Q: The target is outer membrane protein assembly factor BamE from Cytophagales: MKIIKNSFWVVALFLSLIGCTSAPDRIGDLDLKKWRSDRGGCEGIRKNQLADFKKIESQLLNKHIDEVGQLLGRPDIHQLGGRDQKFYVYFFEKGTHCTDITKKSEGQKVILRFNAIGYLAEVTHQTKPL

The starting nanobody, numbered sequentially along its chain, is: QVQLQESGGGLVQPGGSLRLSCAASGRTSSDYTMGWFRQAPGKGREFVASISDLFDSEDYTDSVKGRFTISRDNAKNTMYLQMNNLKPEDTATYYCARSRHYFLTDKEEDYDHWGQGTQVTVSS

Folding the sequences together gives this model.
């Protein structure tokens, strides 16, 4: 049964190659494992990472939304906009959003705008209600 | 391109109310953040309020919180500023503006389309 052996060997080799790759756990001084562990900035970890985030944010420009999401983890807010744009919001500070995500929060945050084809086009920091 | 036209300004006594309107025409879109600014004679233009329909949020400068309400009627392409309990220090030319952004901003440089302004005068 020559065909079965060859197909099995090819599948095993392919799976082995996939297992050799991983996403980085750091960008510059920004610790992405700590970042992902503090959803919404509600544990106070992301607050201390603001300076490190600002140092690397230009490296995120022109990355695809899937790659940015893999690096930064699930956004705290995911909003669809006009012209097929998408917005990811990440909070650095705890606020009212930590107990009720539907409440507007003045906590320090970053807004990532992805263009119509899914590439990061703009990074904006603010404290306005969101 | 979009054109913005303010209306509803006028002379009012202290404690009175006015409702400003900002009609948009041309290339309109409800997704862009809209705002109100004002300029008193001899002063710089200052932020009053902004509204983001996309994020369902509003912001106000501290001196107007609780007295002014920004709102939007997308079917009419019109933004409003309801101004209650008016004070002499509210006297200014009021401008509506549209931002290039979809989120709230109080920065004048983030607004790239402006109306011609409407005068509000609060005096006895």
């Amino acid at each position: 049964m020559k065909i079965i052996k060859n197909s099995f060997w090819v599948v095993a080799l392919f799976l082995s190659l996939i297992g050799c790759t991983s996403a980085p756990d750091r960008i510059g001084d920004l610790d992405l494992k700590k970042w992902r562990s503090d959803r919404g900035g509600c544990e106070g970890i992301r607050k201390n990472q603001l300076a490190d985030f600002k140092k690397i944010e230009s490296q995120l420009l022109n990355k695809h939304i899937d790659e940015v999401g893999q690096l930064l983890g699930r956004p705290d807010i995911h909003q669809l906009g006009g012209r097929d744009q998408k917005f990811y919001v990440y909070f650095f500070e705890k606020g009212t959003h930590c107990t009720d995500i539907t409440k507007k929060s003045e906590g320090q945050k970053v807004i990532l705008r992805f263009n119509a084809i899914g590439y990061l086009a703009e990074v904006t920091h603010q404290t306005k209600p969101l | 391109q979009v054109q913005l036209q303010e209306s509803g300004g006028g002379l009012v006594q202290p404690g009175g109310s006015l409702r400003l309107s900002c009609a948009a025409s041309g290339r309109t879109s409800s997704d862009y953040t809209m705002g109100w600014f004002r300029q008193a004679p001899g002063k710089g233009r200052e932020f009053v309020a902004s509204i983001s329909d996309l994020f369902d949020s509003e912001d106000y400068t501290d001196s107007v919180k609780g007295r002014f309400t920004i709102s939007r009627d997308n079917a009419k392409n019109t933004m409003y500023l309801q101004m209650n309990n008016l004070k002499p220090e509210d006297t200014a030319t009021y401008y509506c503006a549209r931002s290039r952004h979809y989120f709230l901003t109080d920065k004048e440089e983030d607004y790239d389309h402006w109306g011609q302004g409407t005068q509000v005068t609060v005096s006895s």

A: All structures and outcomes here are model predictions, not experimental findings.

Q: What does L54F do? The binder's Leu54 rests against target Gln79, Gly81 and Phe87.

A: The variant ranks far lower than the starting design, which remains the reference. No reliable binding arrangement emerges, perhaps because a rigid ring cannot fit where leucine does.

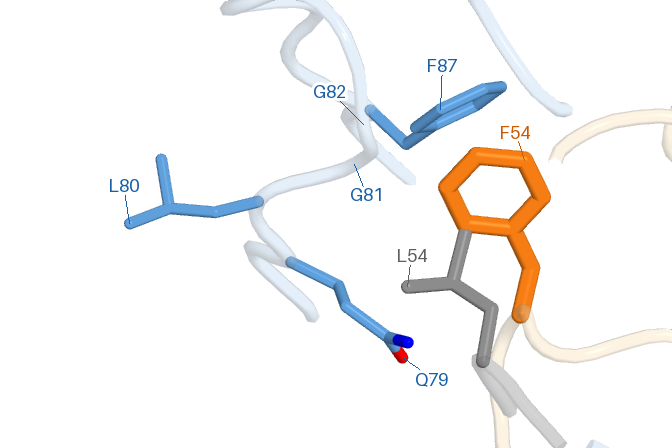
L54F beside target Gln79, Gly81 and Phe87, with the old side chain gray, the new one orange and target residues blue. In every panel, a dashed line is a polar contact in that particular model; the text follows the consensus of the predictions, so the two can differ.

Q: And D56S/E58D/D106N? The binder's Asp56 backbone hydrogen-bonds to target Lys104, Glu58 grazes target Pro129, and Asp106 forms a salt bridge with target Lys128.

A: Together they are predicted to be very harmful, leaving the nanobody's placement uncertain. Removing two negative charges near lysines may contribute, but no edit can be blamed individually.

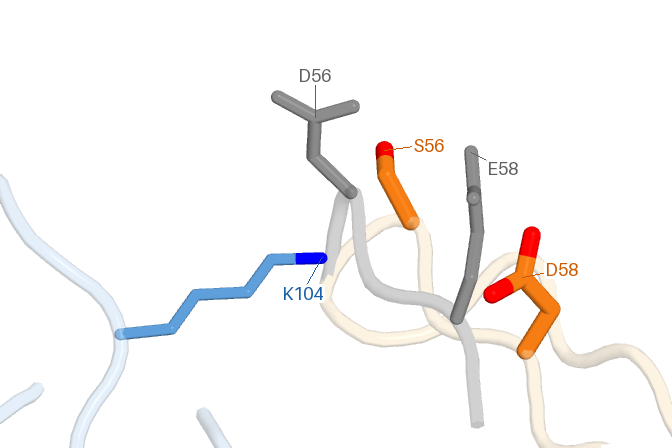
D56S/E58D near target Lys104.

Q: What about L54D/F55R/L104F? In CDR2, Leu54 and Phe55 both touch target Gln79 and Phe87, while Leu104 in CDR3 lies against target Lys128 and Pro129.

A: This ranks far lower, with no dependable complex. Charged side chains probably suit the patch around target Phe87 poorly, since burying them strips away water, though the larger residue at binder position 104 could also matter.

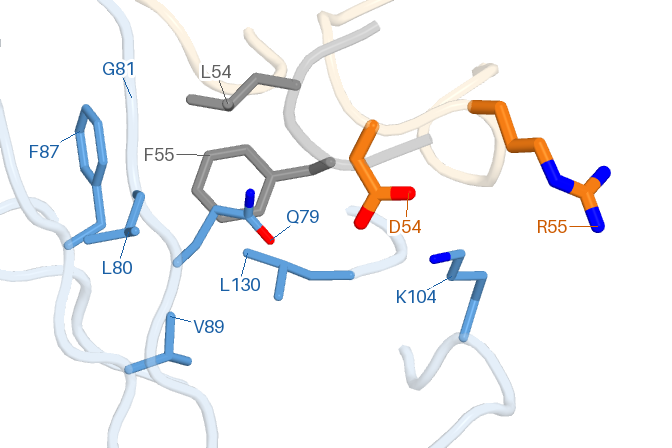
L54D/F55R laid onto the reference pose, with target Gln79, Phe87 and Leu130.

Q: The binder's Asp53, in CDR2, has no lasting contact with the target. How does D53W fare?

A: It ranks higher and becomes the reference. Trp53 makes no stable contact either, but binder Ser57 gains a hydrogen bond to the backbone of target Pro129. The benefit may be indirect, through the shape of the loop.

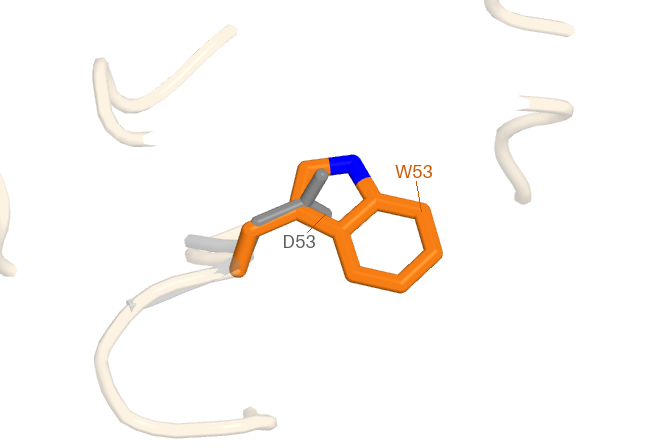
D53W, with no target residue close enough to draw.

Q: What happens with D106G, at the CDR3 aspartate that pairs with target Lys128?

A: The edit is predicted to be harmful and is dropped. Gly106 only brushes the lysine, so the lost salt bridge and packing are the likely cost.

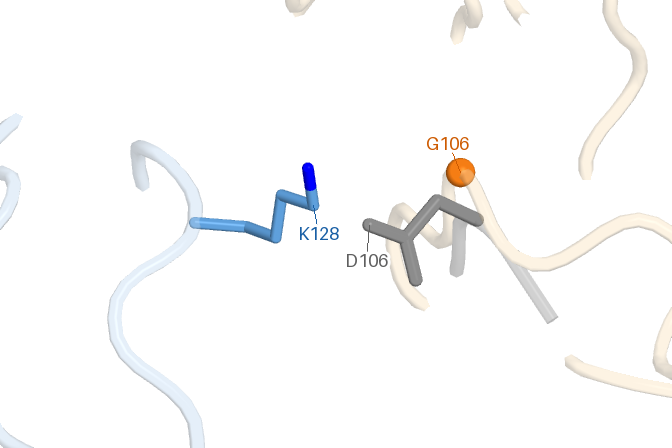
D106G beside target Lys128.

Q: How about D56W/H101Y/L104Y? Binder Asp56 and Leu104 hydrogen-bond through their backbones to target Lys104 and Gln126, respectively, and binder His101 just reaches target Glu122.

A: The variant ranks far below the reference and cannot be placed with confidence. Three larger aromatic side chains may crowd the interface, although their separate effects are unknown.

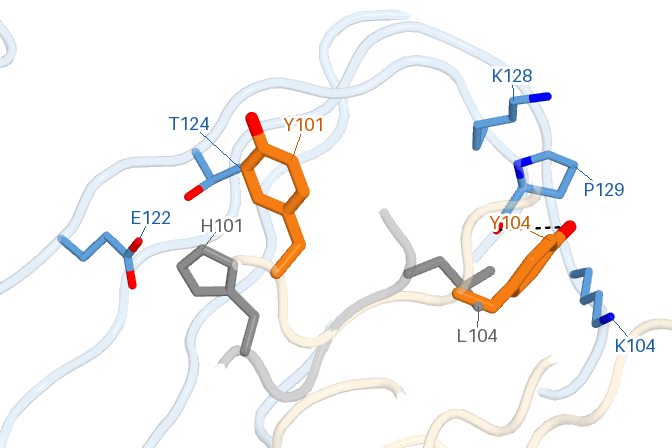
H101Y/L104Y with target Glu122, Lys128 and Pro129.

Q: And D31N/L54F/Y102G? Asp31 in CDR1 hydrogen-bonds to the backbone of target Gly82. Binder Leu54 and Tyr102 both contact target Gly81 and Phe87, and the tyrosine also hydrogen-bonds to target Gln85.

A: It ranks lower, so the reference stands. The nanobody shifts: Asn31 and Gly102 merely skim target Gln79, and Phe54 has no steady partner. Binder Phe55 leaves target Gln79 and Phe87 for Ile77, and binder Tyr32 loses its hydrogen bond to target Arg83. New contacts, including a salt bridge from binder Glu58 to target Lys104, apparently fail to compensate. L54F is a plausible culprit, given its result alone.

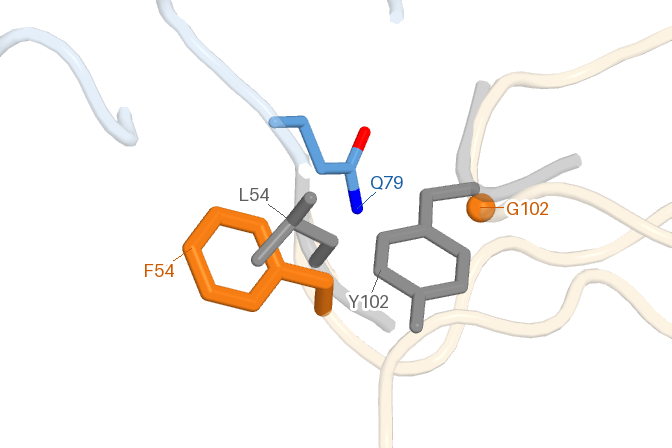
L54F/Y102G near target Gln79, with the old binder laid onto the new pose.

Q: What does D31Y/L54I/D56E do? The old residues contact the target's stretch from Gln79 to Gly82, plus Phe87 and Lys104.

A: It is predicted to be harmless but brings no gain, and is not kept. Tyr31 leans on target Gly82 without the hydrogen bond, and Ile54 retains target Gln79 and Gly81 but not Phe87. Glu56 preserves the backbone bond to target Lys104. The two CDR2 edits are probably tolerated because they conserve aliphatic character and charge.

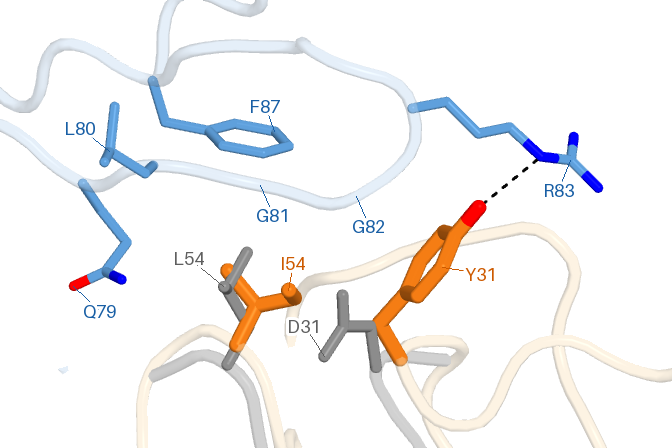
D31Y/L54I with target Gln79, Gly81, Gly82 and Phe87.

Q: What about Y32F/S57T? Binder Tyr32 hydrogen-bonds to target Arg83, while binder Ser57 touches target Lys104 and bonds to the backbone of target Pro129.

A: The pair is predicted to be helpful and joins D53W in the reference. Phe32, lacking the hydroxyl, loses its contact. Thr57 keeps both of serine's interactions and adds packing against target Pro129. Its extra methyl group may explain the gain, but neither edit is tested alone.

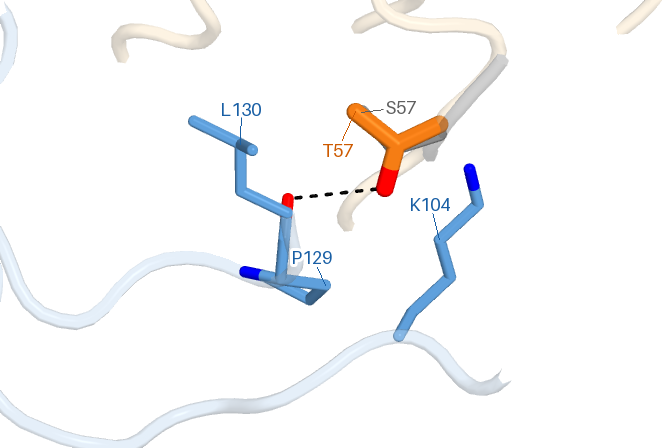
S57T with target Lys104, Pro129 and Leu130.

Q: How does T57Y/F103N fare? It replaces that threonine along with CDR3's Phe103, which sits on the target's strand residues Ile111 and Thr124.

A: It ranks far lower, and no convincing pose forms. Tyrosine may be too long to reproduce threonine's hydrogen bond, and asparagine offers little nonpolar surface to target Ile111. Either could be responsible.

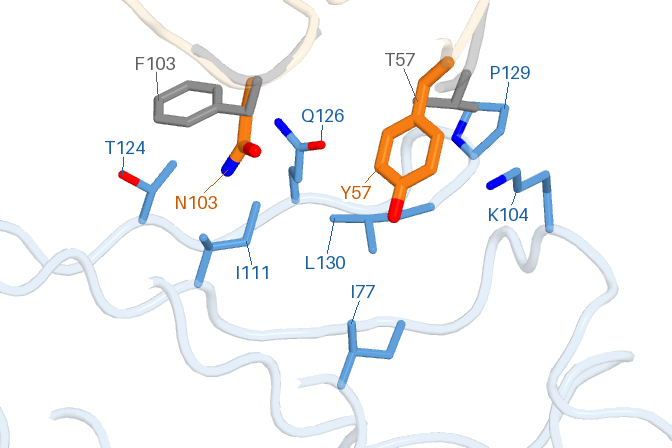
T57Y/F103N laid onto the reference pose, with target Lys104, Ile111, Thr124 and Pro129.

Q: And F55Q? The binder's Phe55 nestles among target Gln79, Phe87 and Leu130, with its backbone bonded to target Lys104.

A: This single edit is predicted to be very harmful. The complex becomes uncertain, suggesting that a flexible, polar amide cannot replace the ring on this largely hydrophobic patch.

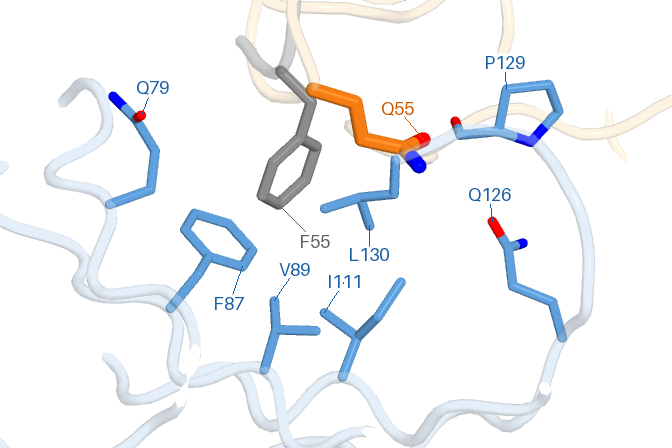
F55Q laid onto the reference pose, with target Gln79, Phe87, Val89 and Leu130.

Q: What comes of S30A/D31N in CDR1? Ser30 has no regular target partner, and Asp31 bonds to the backbone of target Gly82.

A: The variant ranks about level with the reference, which stays. Neither new residue holds a contact, so that hydrogen bond seems dispensable.

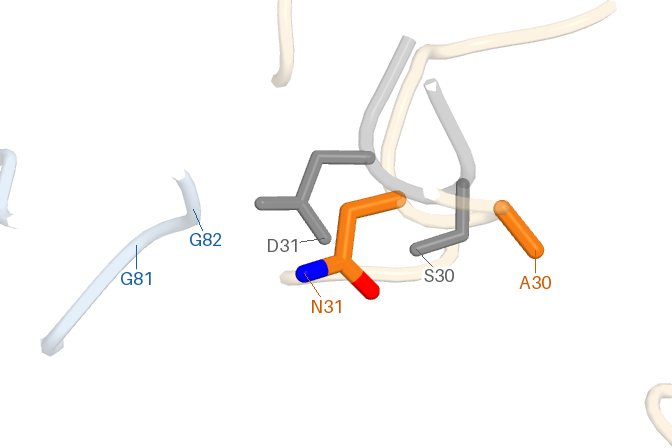
S30A/D31N near target Gly81 and Gly82.

Q: How about D31I/T57E? Binder Asp31 and Thr57 each hydrogen-bond to the target's backbone, at Gly82 and Pro129, respectively.

A: This ranks far lower, without a trustworthy pose. Since position 31 tolerates other replacements, suspicion falls on Glu57, whose charged side chain cannot donate a hydrogen bond as a hydroxyl does. An effect of Ile31 is still possible.

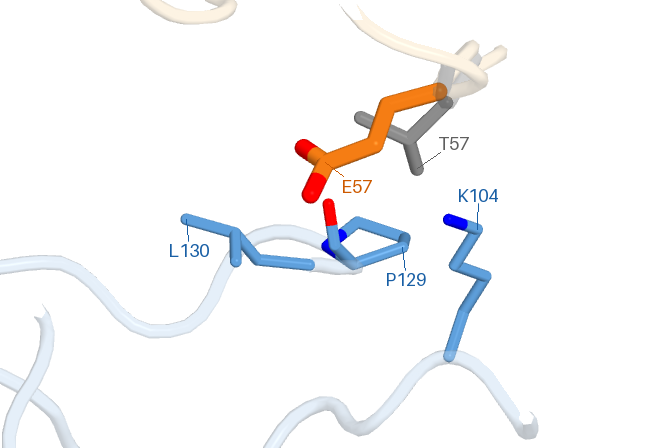
T57E laid onto the reference pose, with target Lys104, Pro129 and Leu130.

Q: What does D31N do by itself, at the aspartate bonded to target Gly82?

A: It is predicted to be harmless, ranking about the same, and is not carried forward. Asn31 makes no lasting contact, again suggesting that the bond contributes little.

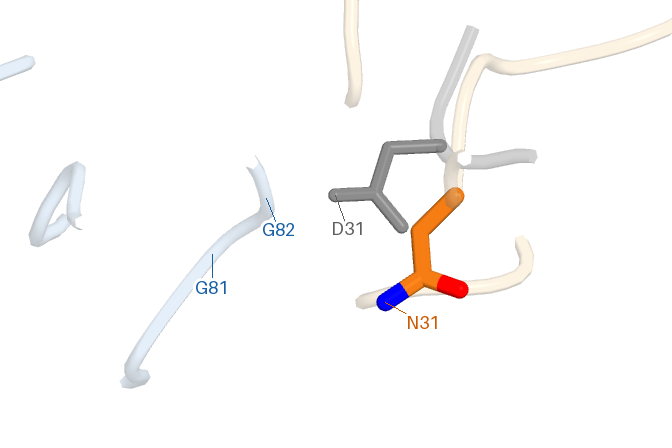
D31N beside target Gly81 and Gly82.

Q: And D31N/Y102G/T105V? Besides that aspartate, it changes two CDR3 residues: Tyr102, which hydrogen-bonds to target Gln85 and lies against it and target Phe87, and Thr105, which grazes target Lys128.

A: The variant ranks higher and becomes the reference. Asn31 now rests on target Gly81 and Gly82 and bonds to the latter's backbone. Gly102 has no steady contact, and Val105 still only grazes the lysine. Elsewhere, binder Phe55 gains packing with target Val89, and binder Phe103 with target Glu122.

Removing the tyrosine may let these rings settle closer. D31N alone changes little, however, and Y102G also appears in a lower-ranking variant with L54F, so the credit belongs to the combination.

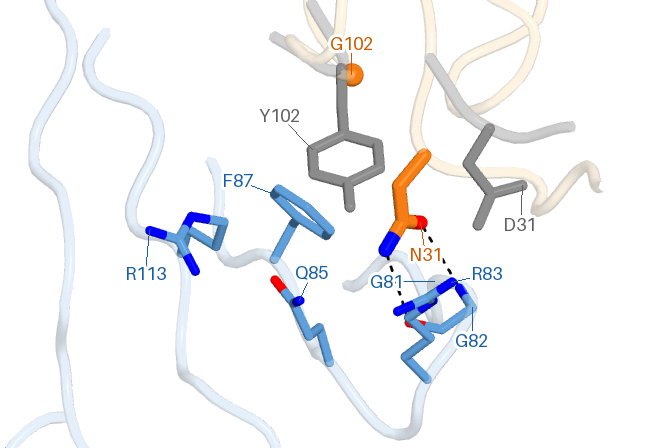
D31N/Y102G with target Gly81, Gly82, Gln85 and Phe87.

Q: Which design is best overall?

A: The one carrying D31N/Y32F/D53W/S57T/Y102G/T105V ranks far higher than the start and has a confidently predicted interface. Its sequence is: QVQLQESGGGLVQPGGSLRLSCAASGRTSSNFTMGWFRQAPGKGREFVASISWLFDTEDYTDSVKGRFTISRDNAKNTMYLQMNNLKPEDTATYYCARSRHGFLVDKEEDYDHWGQGTQVTVSS

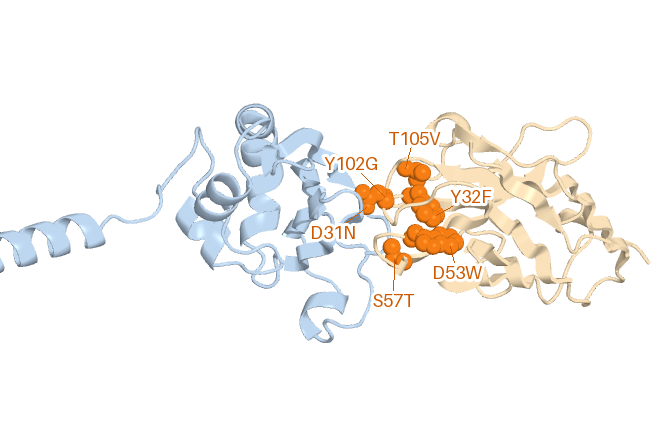
The final complex, with the target pale blue, the binder pale orange and side chains that differ from the start as orange spheres.

Q: What does this target want from a binder?

A: The predictions favor hydrophobic side chains on the target's strands: an aliphatic residue at binder position 54 and phenylalanine at 55 around target Gln79 and Phe87, and probably phenylalanine at 103 against target Ile111 and Thr124.

Near the target's C-terminus, they favor a small hydroxyl-bearing residue at binder position 57, bonded to the backbone of target Pro129. Binder Leu104 packs nearby, while binder Asp59 and Asp106 pair with target Lys128, though Asp59 is untested. Tryptophan at binder position 53 appears to help indirectly, position 31 is fairly permissive, and the tyrosines at 32 and 102 can go in suitable combinations.

The predictions argue against a ring at binder position 54, a polar residue at 55 and losing the acid at 106. Less certainly, because those edits come in groups, they also disfavor large or charged residues at 57, a polar one at 103 and aromatics at 104.